# Tuning an antibody against ribosomal protein uS19

The target is uS19, a protein of the small ribosomal subunit.

Target sequence: MARAVWKGPFVDPSLLKKIGKLKDQSTKKPIKTWARNSTITPDFVGISFLIHNGKKFIPITISDEMVGHKLGEFAPTRQFAGHTPADKKAAAEKTPASKPGEKK

Starting antibody Fv: VH: QVQLVQSGAEMKKPGASVKVSCKASGYTFTKNLIHWVRQAPGQGLEWMGWIGPLYGKTNYAQKFQDWVTMTRDTSINTAYMELRLRSDDTAVYYCARQNLGGPFAYIDDWGQGTLVTVSS VL: DIQMTQSPSFLSASVGDRVTITCRASQGLEEFFAWYQQKPGKAPKLLIYAIDDLQRGVPSRFGGSGSGTEFTLTISSLQPEDFATYYCQQLFQYPWTFGPGTKVEIK

Predicted starting complex, target first:
């Protein structure tokens, strides 16, 4: 596990500031962010994000199980169309990562 | 199989409190938010708030902020909603689990509901 | 708070009919929008999340569409088990709010 003082996981400072500000606000709107490498802390639980995956914002609301993971894990930059026609269509429609064009 | 089993119906007077329990099984209790939603007879659904069982964090709708307390006991996989009752608080109270199958905040697994009747 | 409205409040339909229910929000919701079905004496059941994604186990006759402030639930061929009350919900901003419901009854 991460150690408390000198070796914590990366948490985006601007996100920490925004989340601290939300504790003082009456509304808790989704936070748009590109900070895919930020680690999810317990303070993030219940907060909604729109996380950019390179093409579009992917909506996510943080649950307890996501703590310790990175935001980007829940908004992948590449979407393999599933192994079935239904999965493939759903993946392409909801997270349209450019399959052949991702490698530029 | 995810299951949320709630305590039985209650009859109370205005000014009393009620504590409704919601026992979870079929998943790791501390992994998901538990939401509380109520429905007055013949009416629609009203979101009251949620609790995160692992860390105990809560978020209440402002309407309920001074009236509701949500707690949990992780040793018995149980969430609780305690409400200080007014005469218009008659409703079915539901607990519900935030879905594990994706990143979206939506509620798929509901308890059976607990009728709380407030009468003088 | 985000206000949610539904139309119609009530509709009467026959088995096999195409049914359309509309939900309107007082501000844009992005993809933070869901539809629920509730039968008498039962807890609500999630039908559709993220505007148009069918929950597992929901028949393909159910469909969602919309964007911004206006959203539609469609049942392409009404079945006997579909007579229920339908609620929309916004999950964009706390407090989360539901629409007032649309009761679908047998004609």
């Amino acid at each position: 596990m991460a150690r408390a003082v000198w070796k914590g996981p990366f948490v985006d400072p601007s996100l920490l500031k925004k989340i601290g500000k939300l504790k003082d606000q009456s509304t808790k709107k989704p936070i748009k962010t590109w900070a895919r490498n930020s680690t999810i802390t317990p303070d993030f639980v219940g907060i909604s994000f729109l996380i950019h995956n390179g093409k579009k914002f992917i909506p996510i609301t943080i649950s307890d199980e996501m703590v310790g993971h990175k935001l980007g894990e829940f908004a992948p930059t590449r979407q393999f169309a599933g192994h079935t026609p239904a999965d493939k269509k759903a993946a392409a429609e909801k997270t349209p990562a450019s399959k052949p064009g991702e490698k530029k | 199989q995810v299951q949320l089993v709630q305590s039985g119906a209650e009859m109370k007077k205005p000014g009393a409190s009620v504590k409704v329990s919601c026992k979870a099984s079929g998943y790791t209790f501390t992994k998901n938010l538990i939401h509380w939603v109520r429905q007055a007879p013949g009416q629609g659904l009203e979101w009251m708030g949620w609790i995160g069982p692992l860390y105990g964090k809560t978020n209440y709708a402002q309407k309920f902020q001074d009236w509701v307390t949500m707690t949990r006991d992780t040793s018995i996989n149980t969430a609780y909603m305690e409400l200080r009752l007014r005469s218009d608080d008659t409703a079915v109270y539901y607990c519900a689990r935030q879905n594990l199958g994706g990143p979206f905040a939506y509620i798929d697994d509901w308890g059976q509901g607990t009728l709380v009747t407030v009468s003088s | 708070d985000i206000q949610m409205t539904q139309s119609p409040s009530f509709l009467s339909a026959s088995v096999g009919d195409r049914v359309t229910i509309t939900c309107r929000a007082s501000q844009g919701l992005e993809e933070f929008f869901a539809w629920y079905q509730q039968k008498p004496g039962k807890a609500p059941k999630l039908l559709i999340y993220a505007i148009d994604d069918l929950q597992r186990g929901v028949p393909s006759r159910f469909g969602g569409s919309g964007s911004g402030t206006e959203f539609t639930l469609t049942i392409s061929s009404l079945q006997p088990e579909d007579f229920a009350t339908y609620y929309c919900q916004q999950l964009f901003q706390y407090p989360w709010t539901f629409g007032p419901g649309t009761k679908v009854e047998i004609k």

The site spans a loop (S26 to P30), strands (including G46, S48 and P59 to I62) and helical residues such as P42, D43, D64 and E65. H: and L: mark the antibody's heavy and light chains, and unprefixed residues are the target's. Numbering is sequential along each chain. All structures and binding effects here are computed, and only experiments could confirm them.

## 1. L:F92Y

What does adding a hydroxyl to this CDR-L3 ring do?

Result: The mutation is predicted to be neutral. Neither it nor the starting design has a reliable pose, so contacts cannot be assigned. The start remains the best design so far.

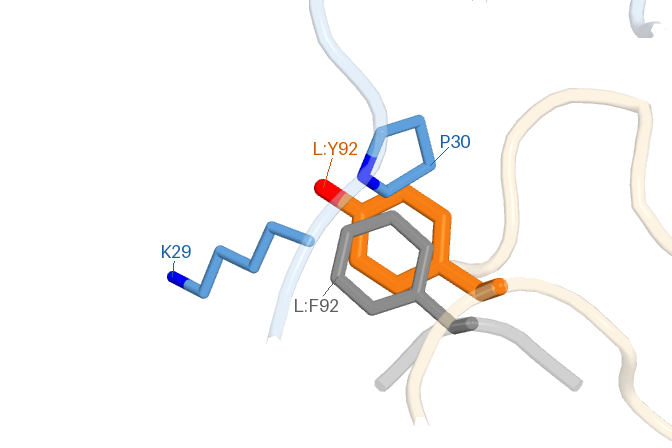
L:F92Y near K29 and P30, with the old side chain gray, the new one orange and target residues blue. In every panel, a dashed line is a polar contact in that particular model; a bond that most other predictions lack is treated as absent in the text.

## 2. H:G52R

How does arginine fare in place of a CDR-H2 glycine?

Result: Predicted affinity decreases, and the mutation is dropped. The binding mode is still uncertain, leaving the cause unknown.

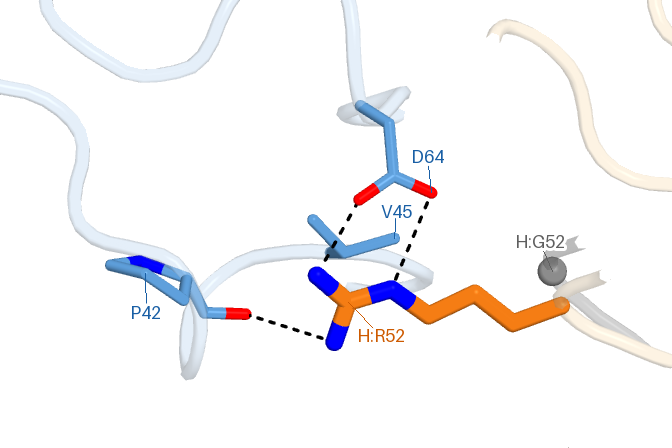
H:G52R with P42, V45 and D64.

## 3. H:F104V

What happens when a CDR-H3 ring becomes a small, branched side chain?

Result: The mutation is predicted to be beneficial and is kept. A credible pose emerges, with H:V104 against P59. Compact valine may fit this strand better, though there is no dependable earlier pose for comparison.

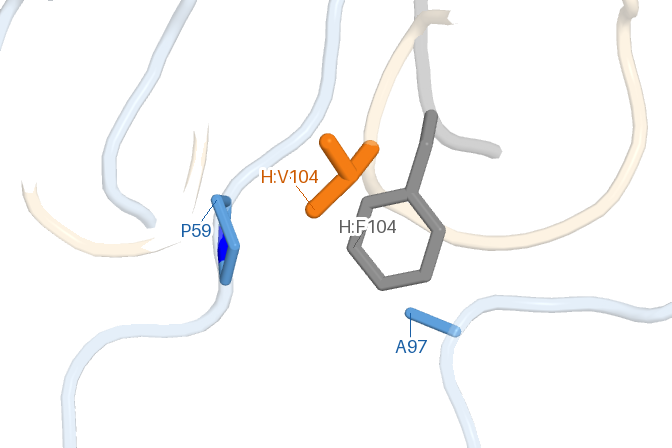
H:F104V with P59 and A97, the old binder overlaid on the new pose.

## 4. H:L54R

How does CDR-H2 respond to trading leucine for arginine?

Result: Predicted affinity increases, and the mutation is carried forward. Leucine already touches D64 and hydrogen-bonds to it through its own backbone. In a shifted pose, arginine keeps both contacts and adds a hydrogen bond to the D64 backbone. A long, positive donor plausibly suits this acidic patch.

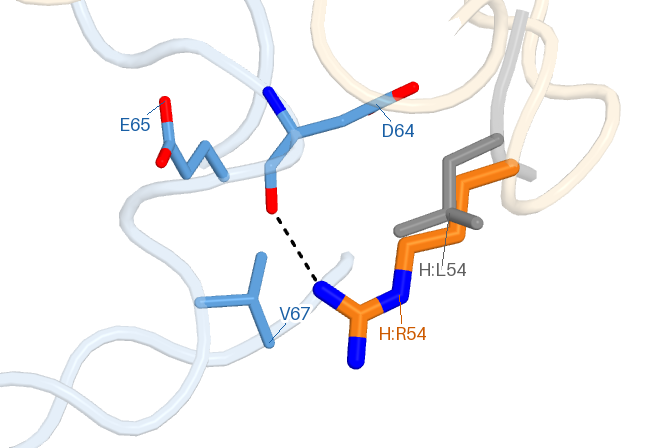
H:L54R with D64, E65 and V67.

## 5. L:L54R

What does the same substitution do in CDR-L2?

Result: It is predicted to be neutral and is not adopted. Neither residue holds a lasting target contact. Elsewhere, H:L100 leaves E65 and H:A105 loses a backbone hydrogen bond to T61, at no evident cost.

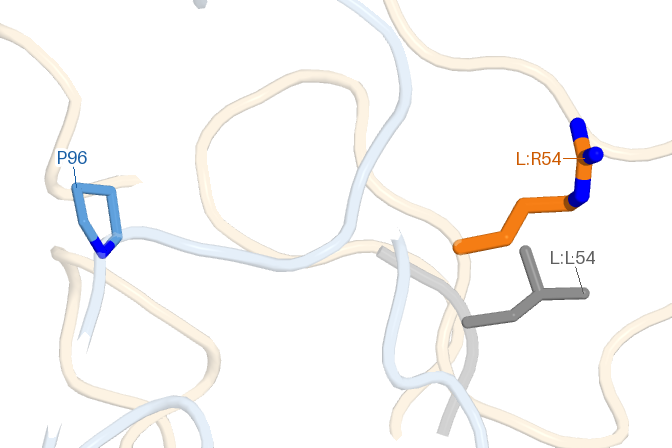
L:L54R with P96.

## 6. H:W50Y + H:G102D + L:D52S

What follows from changing CDR-H2, CDR-H3 and CDR-L2 together?

Result: The set is predicted to stabilize the complex greatly and becomes the best design so far. Tryptophan rests on V45 and G46, whereas H:Y50 retains G46 and hydrogen-bonds to the V45 backbone. The other two positions make no persistent contact before or after.

As the pose shifts, H:Y55 meets D64, and H:K57 meets P42 and swaps its hydrogen bond to the D43 backbone for a salt bridge. The H:K31 salt bridge to E65 and the extra H:R54 bond disappear. No single mutation can take the credit.

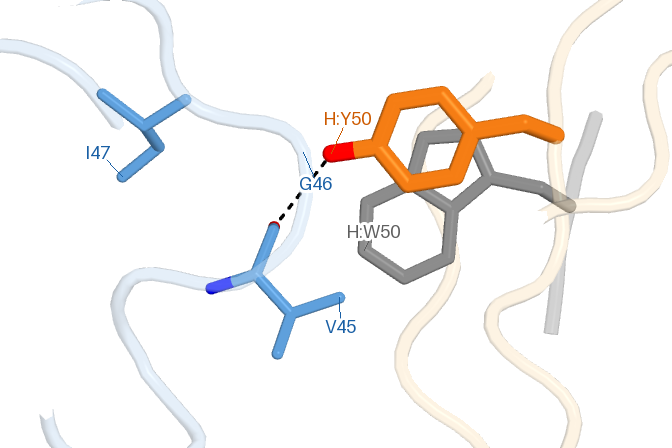
H:W50Y with V45, G46 and I47.

## 7. H:K31D + H:Y50W + H:D102P

What if tryptophan returns, alongside a CDR-H1 charge reversal and a CDR-H3 proline?

Result: Predicted affinity decreases sharply, so the set is discarded. H:D31 touches E65 as lysine did, and H:P102 stays unengaged. H:W50 lacks tyrosine's bond to V45, H:K57 loses P42 and the D43 salt bridge, and H:N59 loses its bond to K28. Backbone-directed bonds gained by H:R54 and H:K57 apparently fail to compensate.

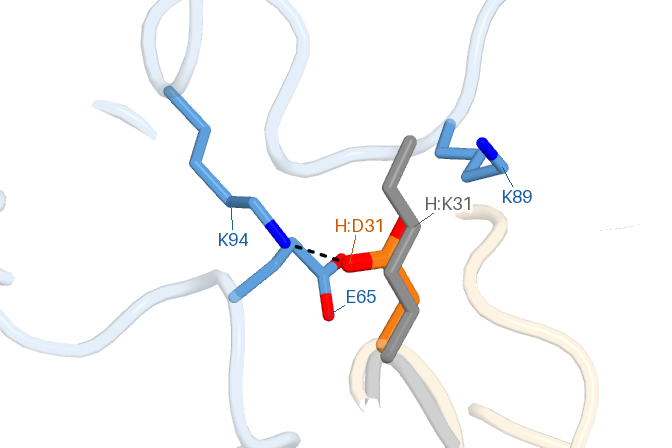
H:K31D with E65, K89 and K94.

## 8. L:Y94T

What is the effect of a smaller hydroxyl-bearing residue in CDR-L3?

Result: The mutation is predicted to be deleterious and is set aside. Tyrosine lies against K28 and G46 and hydrogen-bonds to the G46 backbone. Threonine keeps the backbone pairing with K28 and adds bonds to the S26 and K28 backbones, but seems too short to reach G46. H:Y50 also loses its V45 bond.

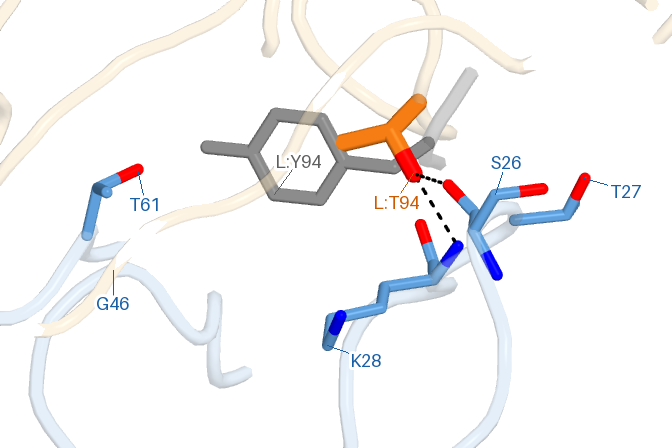
L:Y94T with S26, K28 and G46.

## 9. L:F92I

How does an aliphatic side chain compare with this CDR-L3 ring?

Result: Isoleucine is predicted to destabilize the complex, so phenylalanine stays. Both touch P30, and the shifted pose even brings H:N59 against K28. The contacts leave the loss unexplained, although aromatic faces often pair well with proline.

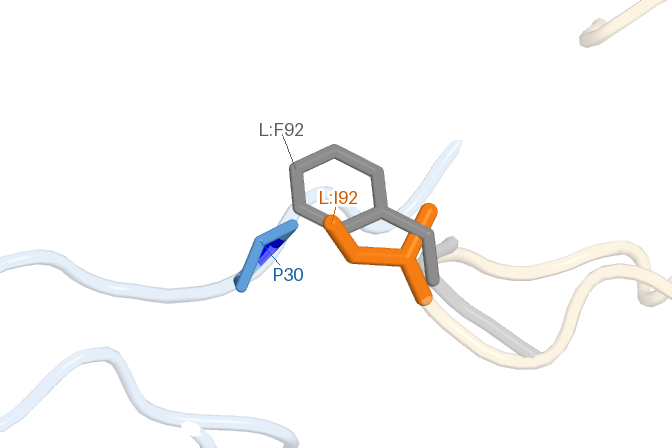
L:F92I with P30, the old binder overlaid on the new pose.

## 10. H:D102P + L:F92Y + L:Y94T

How do three previously tried mutations behave together?

Result: They are predicted to be highly damaging and are not retained. H:P102 only grazes K88, and L:Y92 preserves the P30 contact. L:T94 engages K28 but again misses G46, while the H:Y50 bond to V45 and the H:N59 bond to K28 vanish. This echoes trial 8, though the other mutations may contribute.

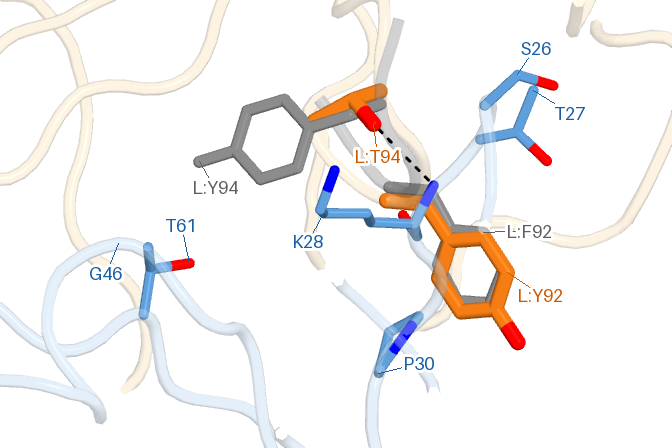
L:Y94T and L:F92Y with K28, P30 and G46.

## 11. H:Y55V + H:A105Y + L:E31S

What comes of shrinking residues in CDR-H2 and CDR-L1 while enlarging one in CDR-H3?

Result: Predicted affinity decreases steeply, and the set is rejected. Beforehand, H:Y55 covers P42, D64 and V67, H:A105 touches T61, and L:E31 touches P59. Afterward, no reliable pose remains. Lost packing or crowding at T61 could each be responsible.

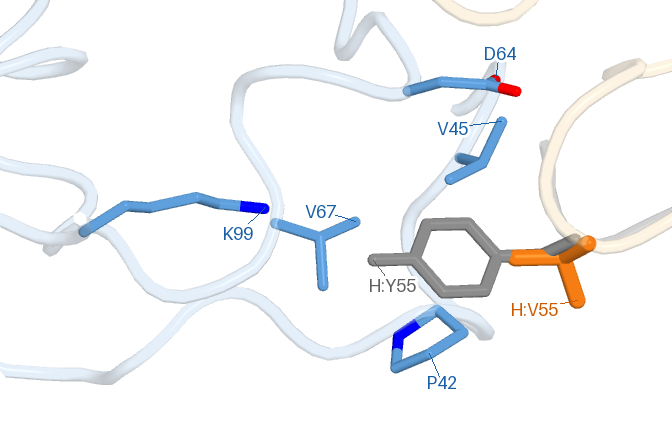
H:Y55V with P42, D64 and V67, the variant overlaid on the earlier pose.

## 12. H:P53N + H:G101R + L:P95R

What happens when two prolines and a glycine are replaced across three loops?

Result: The combination is predicted to be deleterious and is dropped. H:P53 only brushes D64, and H:N53 only brushes E65. H:R101 skims P76 where glycine had no stable contact, and L:R95 loses proline's faint touch on S26 and T27. The antibody adopts a different pose, perhaps because proline and glycine help shape these loops.

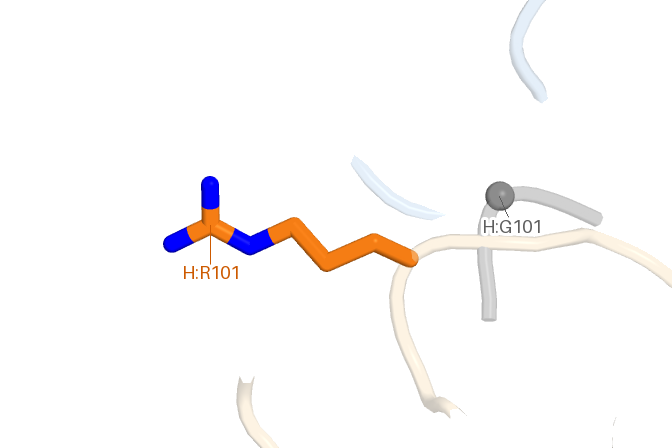
Close-up of H:G101R, with no target residue near enough to draw.

## 13. H:Y50M

How does flexible methionine fare at this CDR-H2 position?

Result: It is predicted to destabilize the complex, and tyrosine stays. Methionine still meets G46 but has no hydroxyl to bond with the V45 backbone, a likely reason for the loss. The shifted pose also separates H:A105 from T61 and L:F32 from S48.

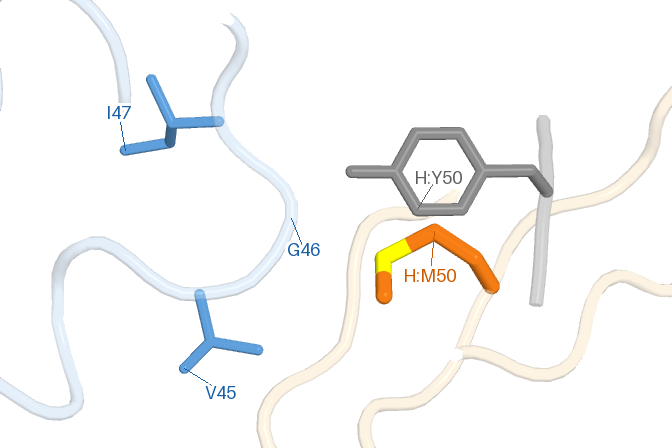
H:Y50M with V45, G46 and I47.

## 14. H:Y50L + H:N59L + L:Y49F

What do two CDR-H2 leucines and a framework phenylalanine bring?

Result: Predicted affinity decreases, so none is kept. H:L50 touches G46 without the V45 bond, and H:L59 replaces a hydrogen bond to K28 with packing on K28 and G46. L:F49, like tyrosine, has no regular partner. The T61 and S48 contacts break again, as does L:Y94 packing on G46. Nonpolar packing seems a poor substitute for these hydrogen bonds.

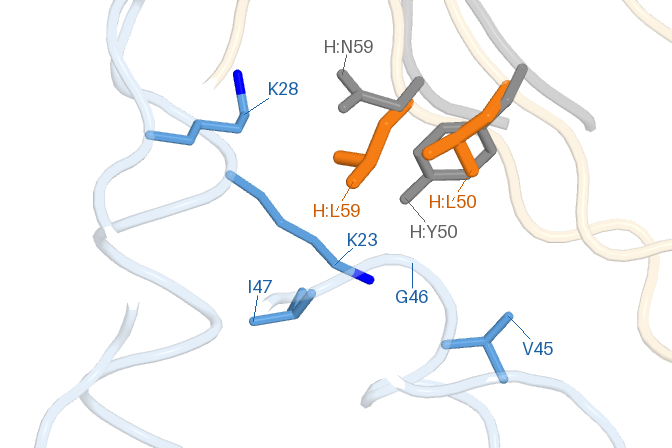
H:Y50L and H:N59L with K28, V45 and G46.

## 15. H:K31D + H:L100S + H:P103S

How does the CDR-H1 charge reversal fare beside two CDR-H3 serines?

Result: The set is predicted to be advantageous and is kept. H:D31 still touches E65, despite their like charges. H:S100 largely gives up leucine's contact with E65, and H:S103 preserves proline's backbone pairing with T61. In the shifted pose, H:L33 meets V45 and S63, and the H:G101 backbone hydrogen-bonds to E65. The serines may let CDR-H3 settle better, but individual effects are unresolved.

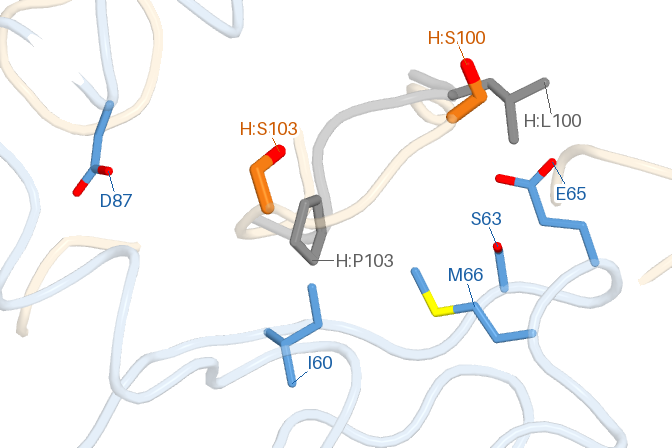
H:P103S and H:L100S with I60, S63 and E65.

## What the predictions favor

The best design overall combines the mutations of trials 3, 4, 6 and 15. Its modelled interface is confident, and its predicted affinity is far above the start's.

Final sequence: VH: QVQLVQSGAEMKKPGASVKVSCKASGYTFTDNLIHWVRQAPGQGLEWMGYIGPRYGKTNYAQKFQDWVTMTRDTSINTAYMELRLRSDDTAVYYCARQNSGDSVAYIDDWGQGTLVTVSS VL: DIQMTQSPSFLSASVGDRVTITCRASQGLEEFFAWYQQKPGKAPKLLIYAISDLQRGVPSRFGGSGSGTEFTLTISSLQPEDFATYYCQQLFQYPWTFGPGTKVEIK

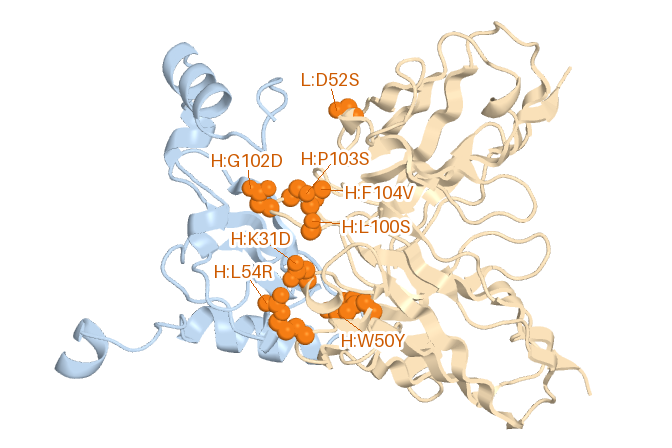
The final complex, with the target pale blue, the binder pale orange and side chains changed from the start as orange spheres.

The predictions favor tyrosines at H:50 and L:94, which combine packing with hydrogen bonds to the V45 and G46 backbones. They also favor compact valine at H:104 against P59, arginine at H:54 beside D64, and phenylalanine over isoleucine at L:92 against P30.

Other modelled contacts have less direct support: the H:Y55 ring on P42 and V67, positive H:K57 paired with D43, polar H:N59 at K28, and the backbones of H:S103 and small H:A105 along T61.

The predictions argue against tryptophan or aliphatic residues at H:50 and a short side chain at L:94. Arginine at H:52 and proline at H:102 also look unpromising, though the first was tried without a reliable pose and the second only in combinations.